The target is the ribonuclease E inhibitor RraB from Pseudomonadota.

Target sequence: MARDYEQFPDDENGDVLFRMMEHGDNLSKRREVNFSVVFPTDEAALEFAVHLLKNGQKVSLSPNEVTAHPNMIPSHENITGYENLLATDAAKWDGRNDGWGSFQQD

Starting nanobody, numbered sequentially along the chain: EVQLVESGGGVVQPGGSLRLSCVASRISYGRGRMAWYRQTPGNQRDWLATISSRGDANYADSVKGRFTVSRDNAKNTVYLQMNSLRPEDTALYYCRDKLFDYWGQGTLVTVSS

Here is the predicted structure of the unmutated complex.
């Protein structure tokens, strides 16, 4: 089967999104997408969570980890753009991205 | 419906091996952290292993060197290879999706002569 490399670039996120489509996920549907960011300490995670809250993001906090819950159409641009935003903002606290996912949509 | 389904449990003799599987359905194939836990009657669920989105694993001391966690993202599946099994490993084994905080129903492992 041919892969549209403009919609699904040859990178990790493109691979994930292509497989989501192959498994029947309707990628045109807006949904909540969860993004995990992990930190060296609980304090760093807390400070990052507060930072995101002050910027209007929906978040959850657990030890050493913040999960952001933006609502989006999961295009490669939106997923990768949000990951980059999180990575950039989290760098102050030595945070790093640790994956993302959503519930499958019809 | 969103489900995590464990399988591969059974009865095995001490020193034996089992491979557990955890298949996620209706969760979009993302790259979240997955973990294995076990539970005996009357006790809390004990953490055993966590595997990161990149495939990096951490283990509880009680199973380090005997258990190996791995994942196959193409199949939306996480595995727990259990070697050198002991009677104290008898428990109900659960997988957990850390990104959505879902638990499976569990698969029973019994280690006895």
């Amino acid at each position: 089967m041919a892969r549209d490399y403009e919609q699904f670039p040859d990178d990790e996120n493109g691979d994930v999104l292509f497989r989501m489509m192959e498994h029947g996920d309707n990628l045109s549907k807006r949904r909540e997408v969860n993004f995990s960011v992990v930190f060296p300490t609980d304090e760093a995670a807390l400070e990052f969570a507060v930072h995101l809250l002050k910027n209007g993001q929906k978040v959850s906090l657990s030890p050493n980890e913040v999960t952001a819950h933006p609502n989006m159409i999961p295009s490669h641009e939106n997923i990768t753009g949000y990951e980059n935003l999180l990575a950039t903002d989290a760098a102050k606290w030595d945070g790093r991205n640790d994956g993302w996912g959503s519930f499958q949509q019809d | 419906e969103v489900q995590l389904v464990e399988s591969g449990g059974g009865v095995v003799q001490p020193g034996g091996s089992l491979r557990l599987s955890c298949v996620a359905s209706r969760i979009s194939y993302g790259r979240g952290r997955m973990a294995w836990y076990r539970q005996t009657p009357g006790n809390q669920r004990d953490w055993l292993a966590t595997i990161s989105s990149r495939g990096d694993a951490n283990y509880a001391d009680s199973v380090k060197g005997r258990f190996t966690v791995s994942r196959d993202n193409a199949k939306n599946t996480v595995y727990l290879q259990m070697n050198s099994l002991r009677p104290e490993d008898t428990a109900l084994y659960y997988c957990r999706d850390k990104l959505f905080d879902y638990w499976g129903q569990g698969t029973l492992v019994t280690v006895s002569s």

All structures and effects described here are computed predictions, not measurements.

Round 1 makes Y29R+R31N+F100I. In CDR1, Y29 grazes target V16, R19 and M20, while R31 forms a salt bridge with target E12, rests against V16 and pairs backbones with W100. F100 in CDR3 covers target N34 and G101 to F103. Following these changes, predicted binding is about the same, so the starting design stays. R29 makes little contact, N31 hydrogen bonds to target E12 and keeps the backbone pairing, and I100 holds only target F103. Either the lost contacts matter little or the changes offset one another.

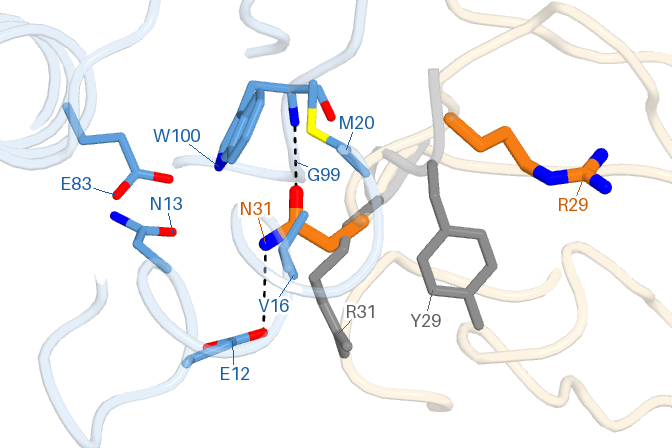
R31N and Y29R, with old side chains in gray, new ones in orange and target residues, including E12, V16 and W100, in blue. Dashes in these pictures mark polar contacts in a single prediction; some don't hold up in repeat predictions, and the text doesn't count them.

Round 2 tries G32F+R33Y+S53Y. In CDR1, G32 only brushes the target and R33 forms salt bridges with target E65 and D98, while S53 in CDR2 hydrogen bonds to that same D98. The changes leave the binder's predicted hold looser than that of the best design so far. No reliable bound arrangement emerges. Aromatic rings may crowd this acidic patch while removing its positive partner.

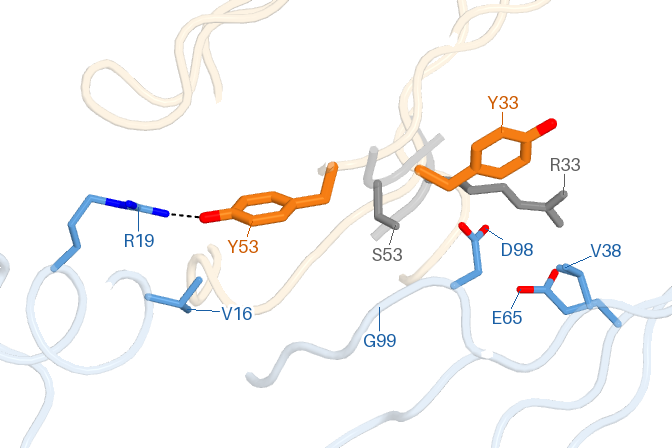
R33Y and S53Y near target V38, E65 and D98.

Round 3 makes G32A+R33L, again replacing the lightly touching glycine and the arginine that pairs with target E65 and D98. In terms of predicted binding, this is a step backward. The binder's placement is again uncertain. Leucine cannot complement the acids, a plausible cause, although G32A may contribute.

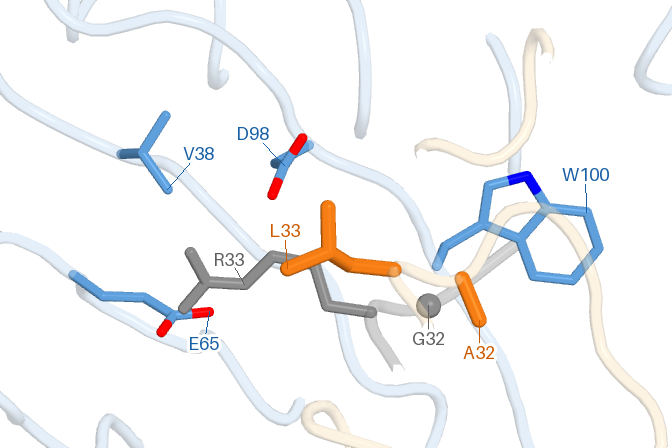
R33L and G32A near target E65, D98 and W100.

Round 4 tests G30I+R54D+Y102W. G30 in CDR1 skims target V16, W100 and G101, R54 in CDR2 has no consistent partner, and Y102 in CDR3 leans on target F103. The combination is expected to weaken binding and is dropped. Without a dependable model of the complex, the cause stays open, though added bulk at position 30 and added negative charge facing an acidic target are both candidates.

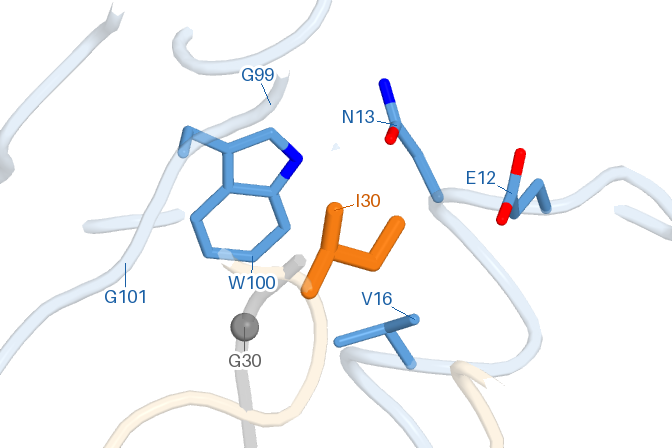
G30I among target E12, N13, V16 and W100.

Round 5 makes R31T alone, replacing the arginine that meets target E12, V16 and W100. The binder with R31T is a predicted hit comparable to the best design so far, which stays in place. T31 keeps the backbone pairing with target W100 and adds a hydrogen bond to that backbone, but loses E12. As in round 1, the salt bridge from this position appears dispensable.

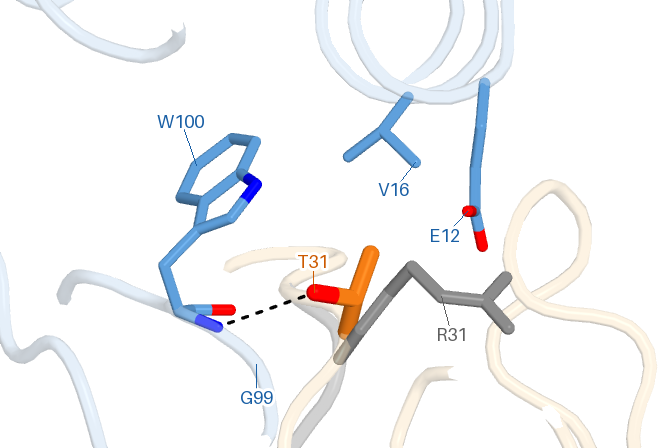
R31T beside target E12, V16 and W100.

Round 6 makes S28H+S52W. S28 in CDR1 touches target M20, hydrogen bonds to D25 and pairs backbones with S102, while S52 in CDR2 scarcely reaches target D98. Following these changes, predicted binding is enhanced, and both are carried forward. H28 retains the backbone pairing, lies against target M20, H23 and Q104, and hydrogen bonds to R19 and Q104. W52 settles against target D98. Both rings probably fill space that serine leaves empty, but their contributions cannot be separated.

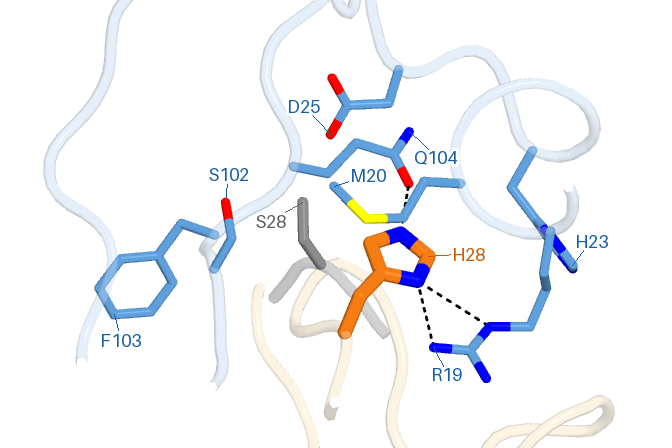
S28H among target R19, M20, H23, S102 and Q104.

Round 7 tries R26Y+G30W in CDR1. R26 pairs backbones with target Q104 and forms a salt bridge with D106, and G30 now pairs backbones with target W100. The changes leave the modelled hold looser and are not kept. Y26 has only a faint contact with target Q104, and W30 rests on target W100 without the backbone pairing. Binder H28 also loses its grip on target R19, M20 and S102, suggesting that the loop is pulled out of register.

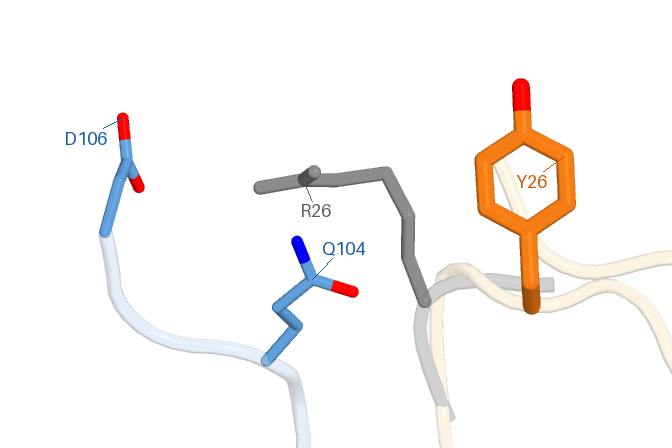
R26Y near target Q104 and D106.

Round 8 makes G30S alone, at the glycine whose backbone bonds to target W100. In terms of predicted binding, it is a large improvement and becomes the best design so far. S30 keeps that bond, sits against target W100 and offers its hydroxyl to the same residue's backbone. Binder R33 also gains a hydrogen bond to target S36. Serine seems small enough to fit beside the target strand while adding a polar anchor, and it may make the loop less flexible than glycine does.

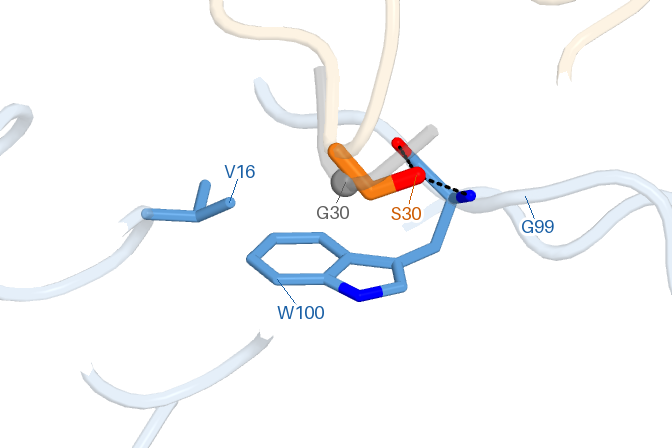
G30S beside target V16, G99 and W100.

Round 9 tests R31P+S53G+D56G. R31 forms a salt bridge with target E12, S53 lies against and hydrogen bonds to target D98, and D56 in CDR2 has no lasting contact. The set is expected to improve binding, and all three changes are kept. P31 rests against target E12, G53 retains a backbone bond to target D98, and G56 stays clear. Binder S30 gives up its hydroxyl bond to the target backbone but now bonds to target E12 and N13 and touches V16. Proline may shape the loop favorably, and losing an aspartate may suit the acidic target, but neither effect is isolated.

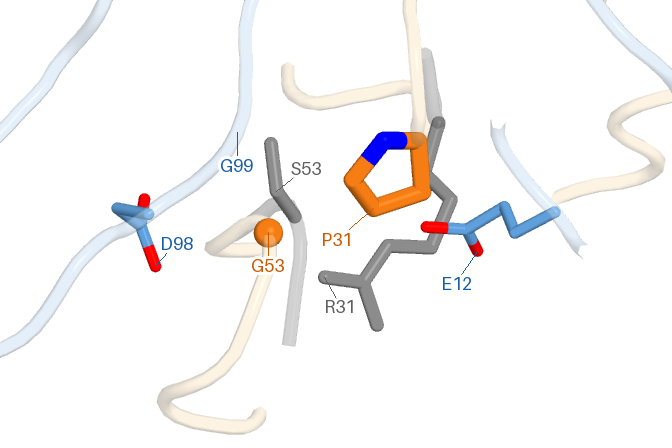
S53G and R31P near target E12, D98 and G99.

Round 10 makes Y29W+S30K. Y29 has only glancing contacts, including target V16 and W100, while S30 hydrogen bonds to target E12, N13 and W100. The binder with these changes is predicted to be a much weaker hit than the best design so far. W29 remains marginal. K30 gains a salt bridge with target E83, but binder W52 loses target V38 and binder R54 loses target E12 and D98. The larger residues may displace CDR2, at a cost the new charge pair does not repay.

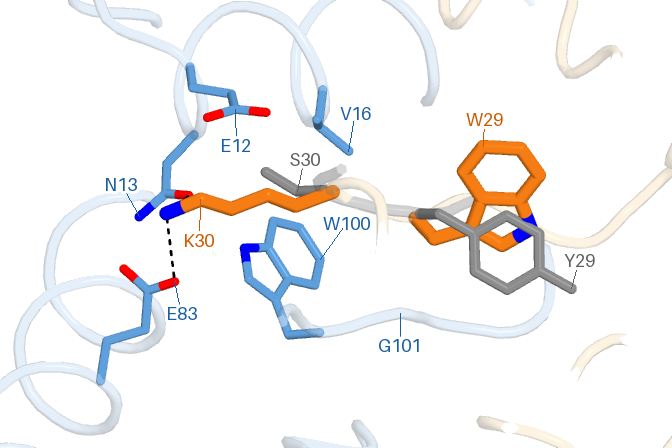
S30K and Y29W near target E12, N13, E83 and W100.

Round 11 makes R33T alone. R33 hydrogen bonds to target S36 and forms salt bridges with E65 and D98. Following R33T, predicted binding is sharply reduced, so arginine stays. T33 manages a hydrogen bond to target D98, but the salt bridges disappear and neighboring binder residues lose contacts too. Together with rounds 2 and 3, this suggests that the site needs arginine's reach and positive charge.

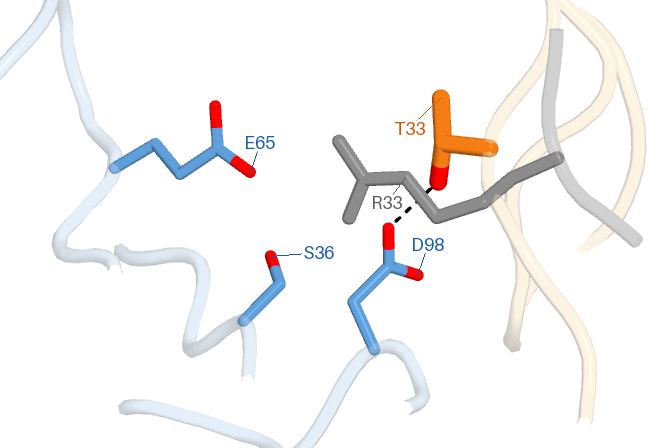
R33T facing target S36, E65 and D98.

Round 12 tries G32L+A57T+F100I. Neither G32 nor A57 in CDR2 has a persistent target contact, whereas F100 covers target N34 and G101 to F103. The changes leave the predicted hold tighter and are carried forward. None of the new residues contacts the target consistently. Instead, in CDR3, K98 gains hydrogen bonds to target S62 and T67, and L99 moves against target F103. The gain may come from reseating this loop, though no single change can be credited, and F100I was also part of the neutral round 1.

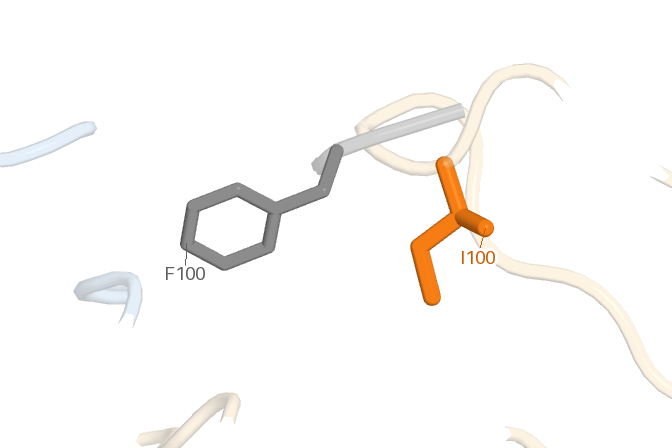
F100I, with the old binder laid onto the new pose and no target residue close enough to be drawn.

Round 13 makes Y29V+S30I. Y29 brushes target V16, W100 and G101, while S30 hydrogen bonds to target N13, touches V16 and pairs backbones with W100. In terms of predicted binding, this is a large step backward. V29 makes little contact. I30 keeps the packing and backbone pairing but has no hydroxyl for target N13, and binder H28 and P31 lose target H23 and E12, respectively. The missing polar anchor may matter, as may the loss of tyrosine.

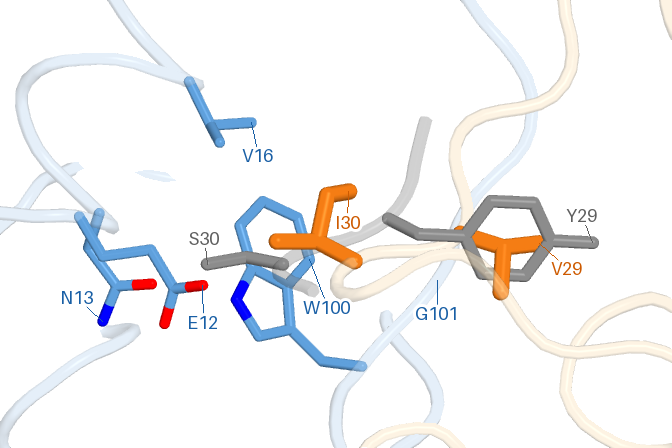
S30I and Y29V near target N13, V16 and W100.

Round 14 tests Y29L alone, replacing the tyrosine that just skims target V16, W100 and G101. It is expected to weaken binding greatly and is dropped. L29 touches the target about as lightly, so direct contacts do not explain the result. Binder H28, S30 and P31 lose target H23, N13 and E12, respectively, suggesting that tyrosine supports the present shape of CDR1. That role may depend on context, since round 1 tolerates Y29R alongside other changes in the starting design.

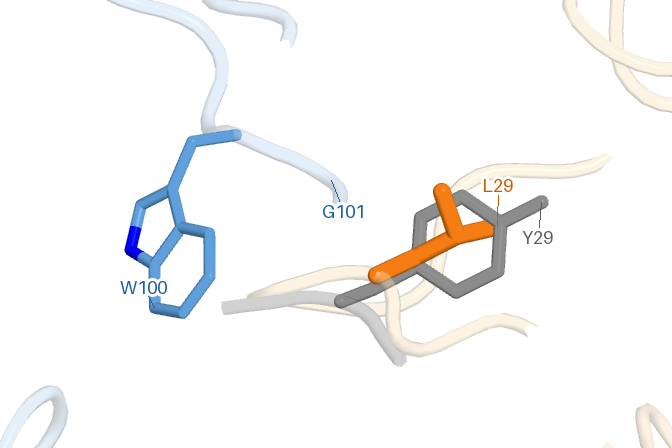
Y29L near target W100 and G101.

Round 15 makes S30N+P31L. S30 engages target N13, V16 and W100, and P31 rests against target E12. The binder with these changes is a weaker predicted hit and is not kept. N30 bonds to target E12 and W100 but lets go of N13 and V16, and L31 makes only slight contact. Binder K98 also loses target S62, E65 and T67. A change in CDR1 shape may therefore unsettle CDR3 as well.

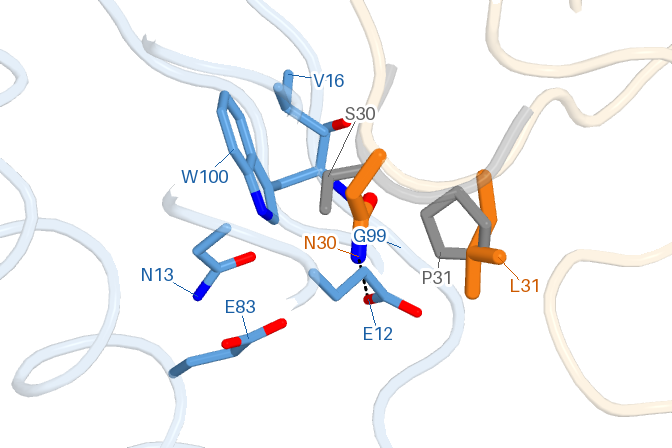
S30N and P31L near target E12, N13, G99 and W100.

Round 16 tries R26S+P31E. R26 holds target Q104 through the backbone and D106 through a salt bridge, while P31 touches target E12. Following these changes, predicted binding is greatly reduced, and both are discarded. S26 keeps the backbone pairing but loses the salt bridge, and E31 places a negative charge beside target E12. Binder S30 also loses target N13 and V16. Lost attraction and new repulsion probably both contribute.

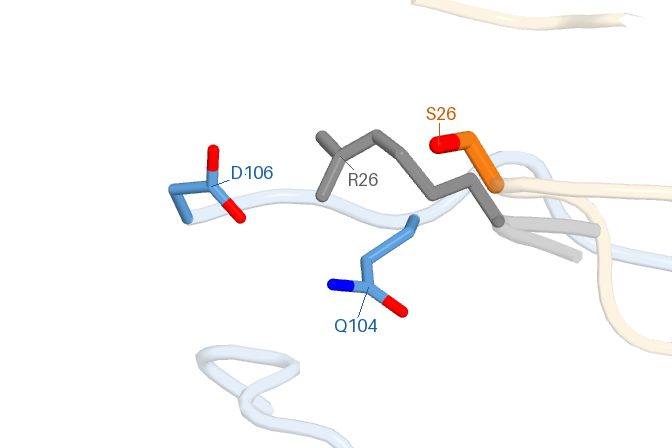
R26S beside target Q104 and D106.

The best design overall comes from round 12 and carries S28H+G30S+R31P+G32L+S52W+S53G+D56G+A57T+F100I. It is predicted to bind far better than the starting design, with a confidently modelled interface.

Final sequence: EVQLVESGGGVVQPGGSLRLSCVASRIHYSPLRMAWYRQTPGNQRDWLATIWGRGGTNYADSVKGRFTVSRDNAKNTVYLQMNSLRPEDTALYYCRDKLIDYWGQGTLVTVSS

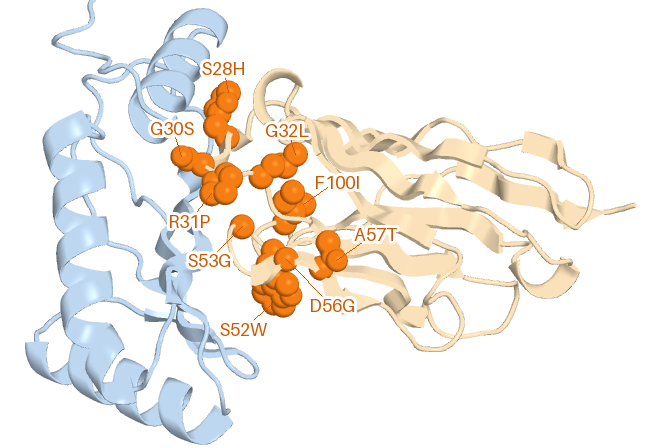
The final complex, with the target in pale blue, the binder in pale orange and side chains that differ from the start as orange spheres.

The predictions favor a binder whose CDR1 runs along the target's strand edge, with binder positions 26, 28 and 30 pairing backbones with target Q104, S102 and W100. Position 30 suits a small polar side chain, serine, that can reach target N13. Histidine at 28 fits against target M20 and H23, and proline at 31 against E12, although both arrive with other changes. Tyrosine at 29 is worth keeping despite its light contact.

The target's acids favor positive partners, most clearly binder R33 for target E65 and D98. Binder R26, R54 and K98 also pair with target D106, E12 and E65, respectively. Nonpolar contact comes from binder W52 against target V38 and D98, and from binder V2, I27 and L99 around target F103.

The predictions disfavor uncharged replacements for binder R33 and leucine at 29. Less certainly, because these are tested only in combination, they argue against anything larger than serine at 30, the loss of R26, and acidic residues at 31 or 54.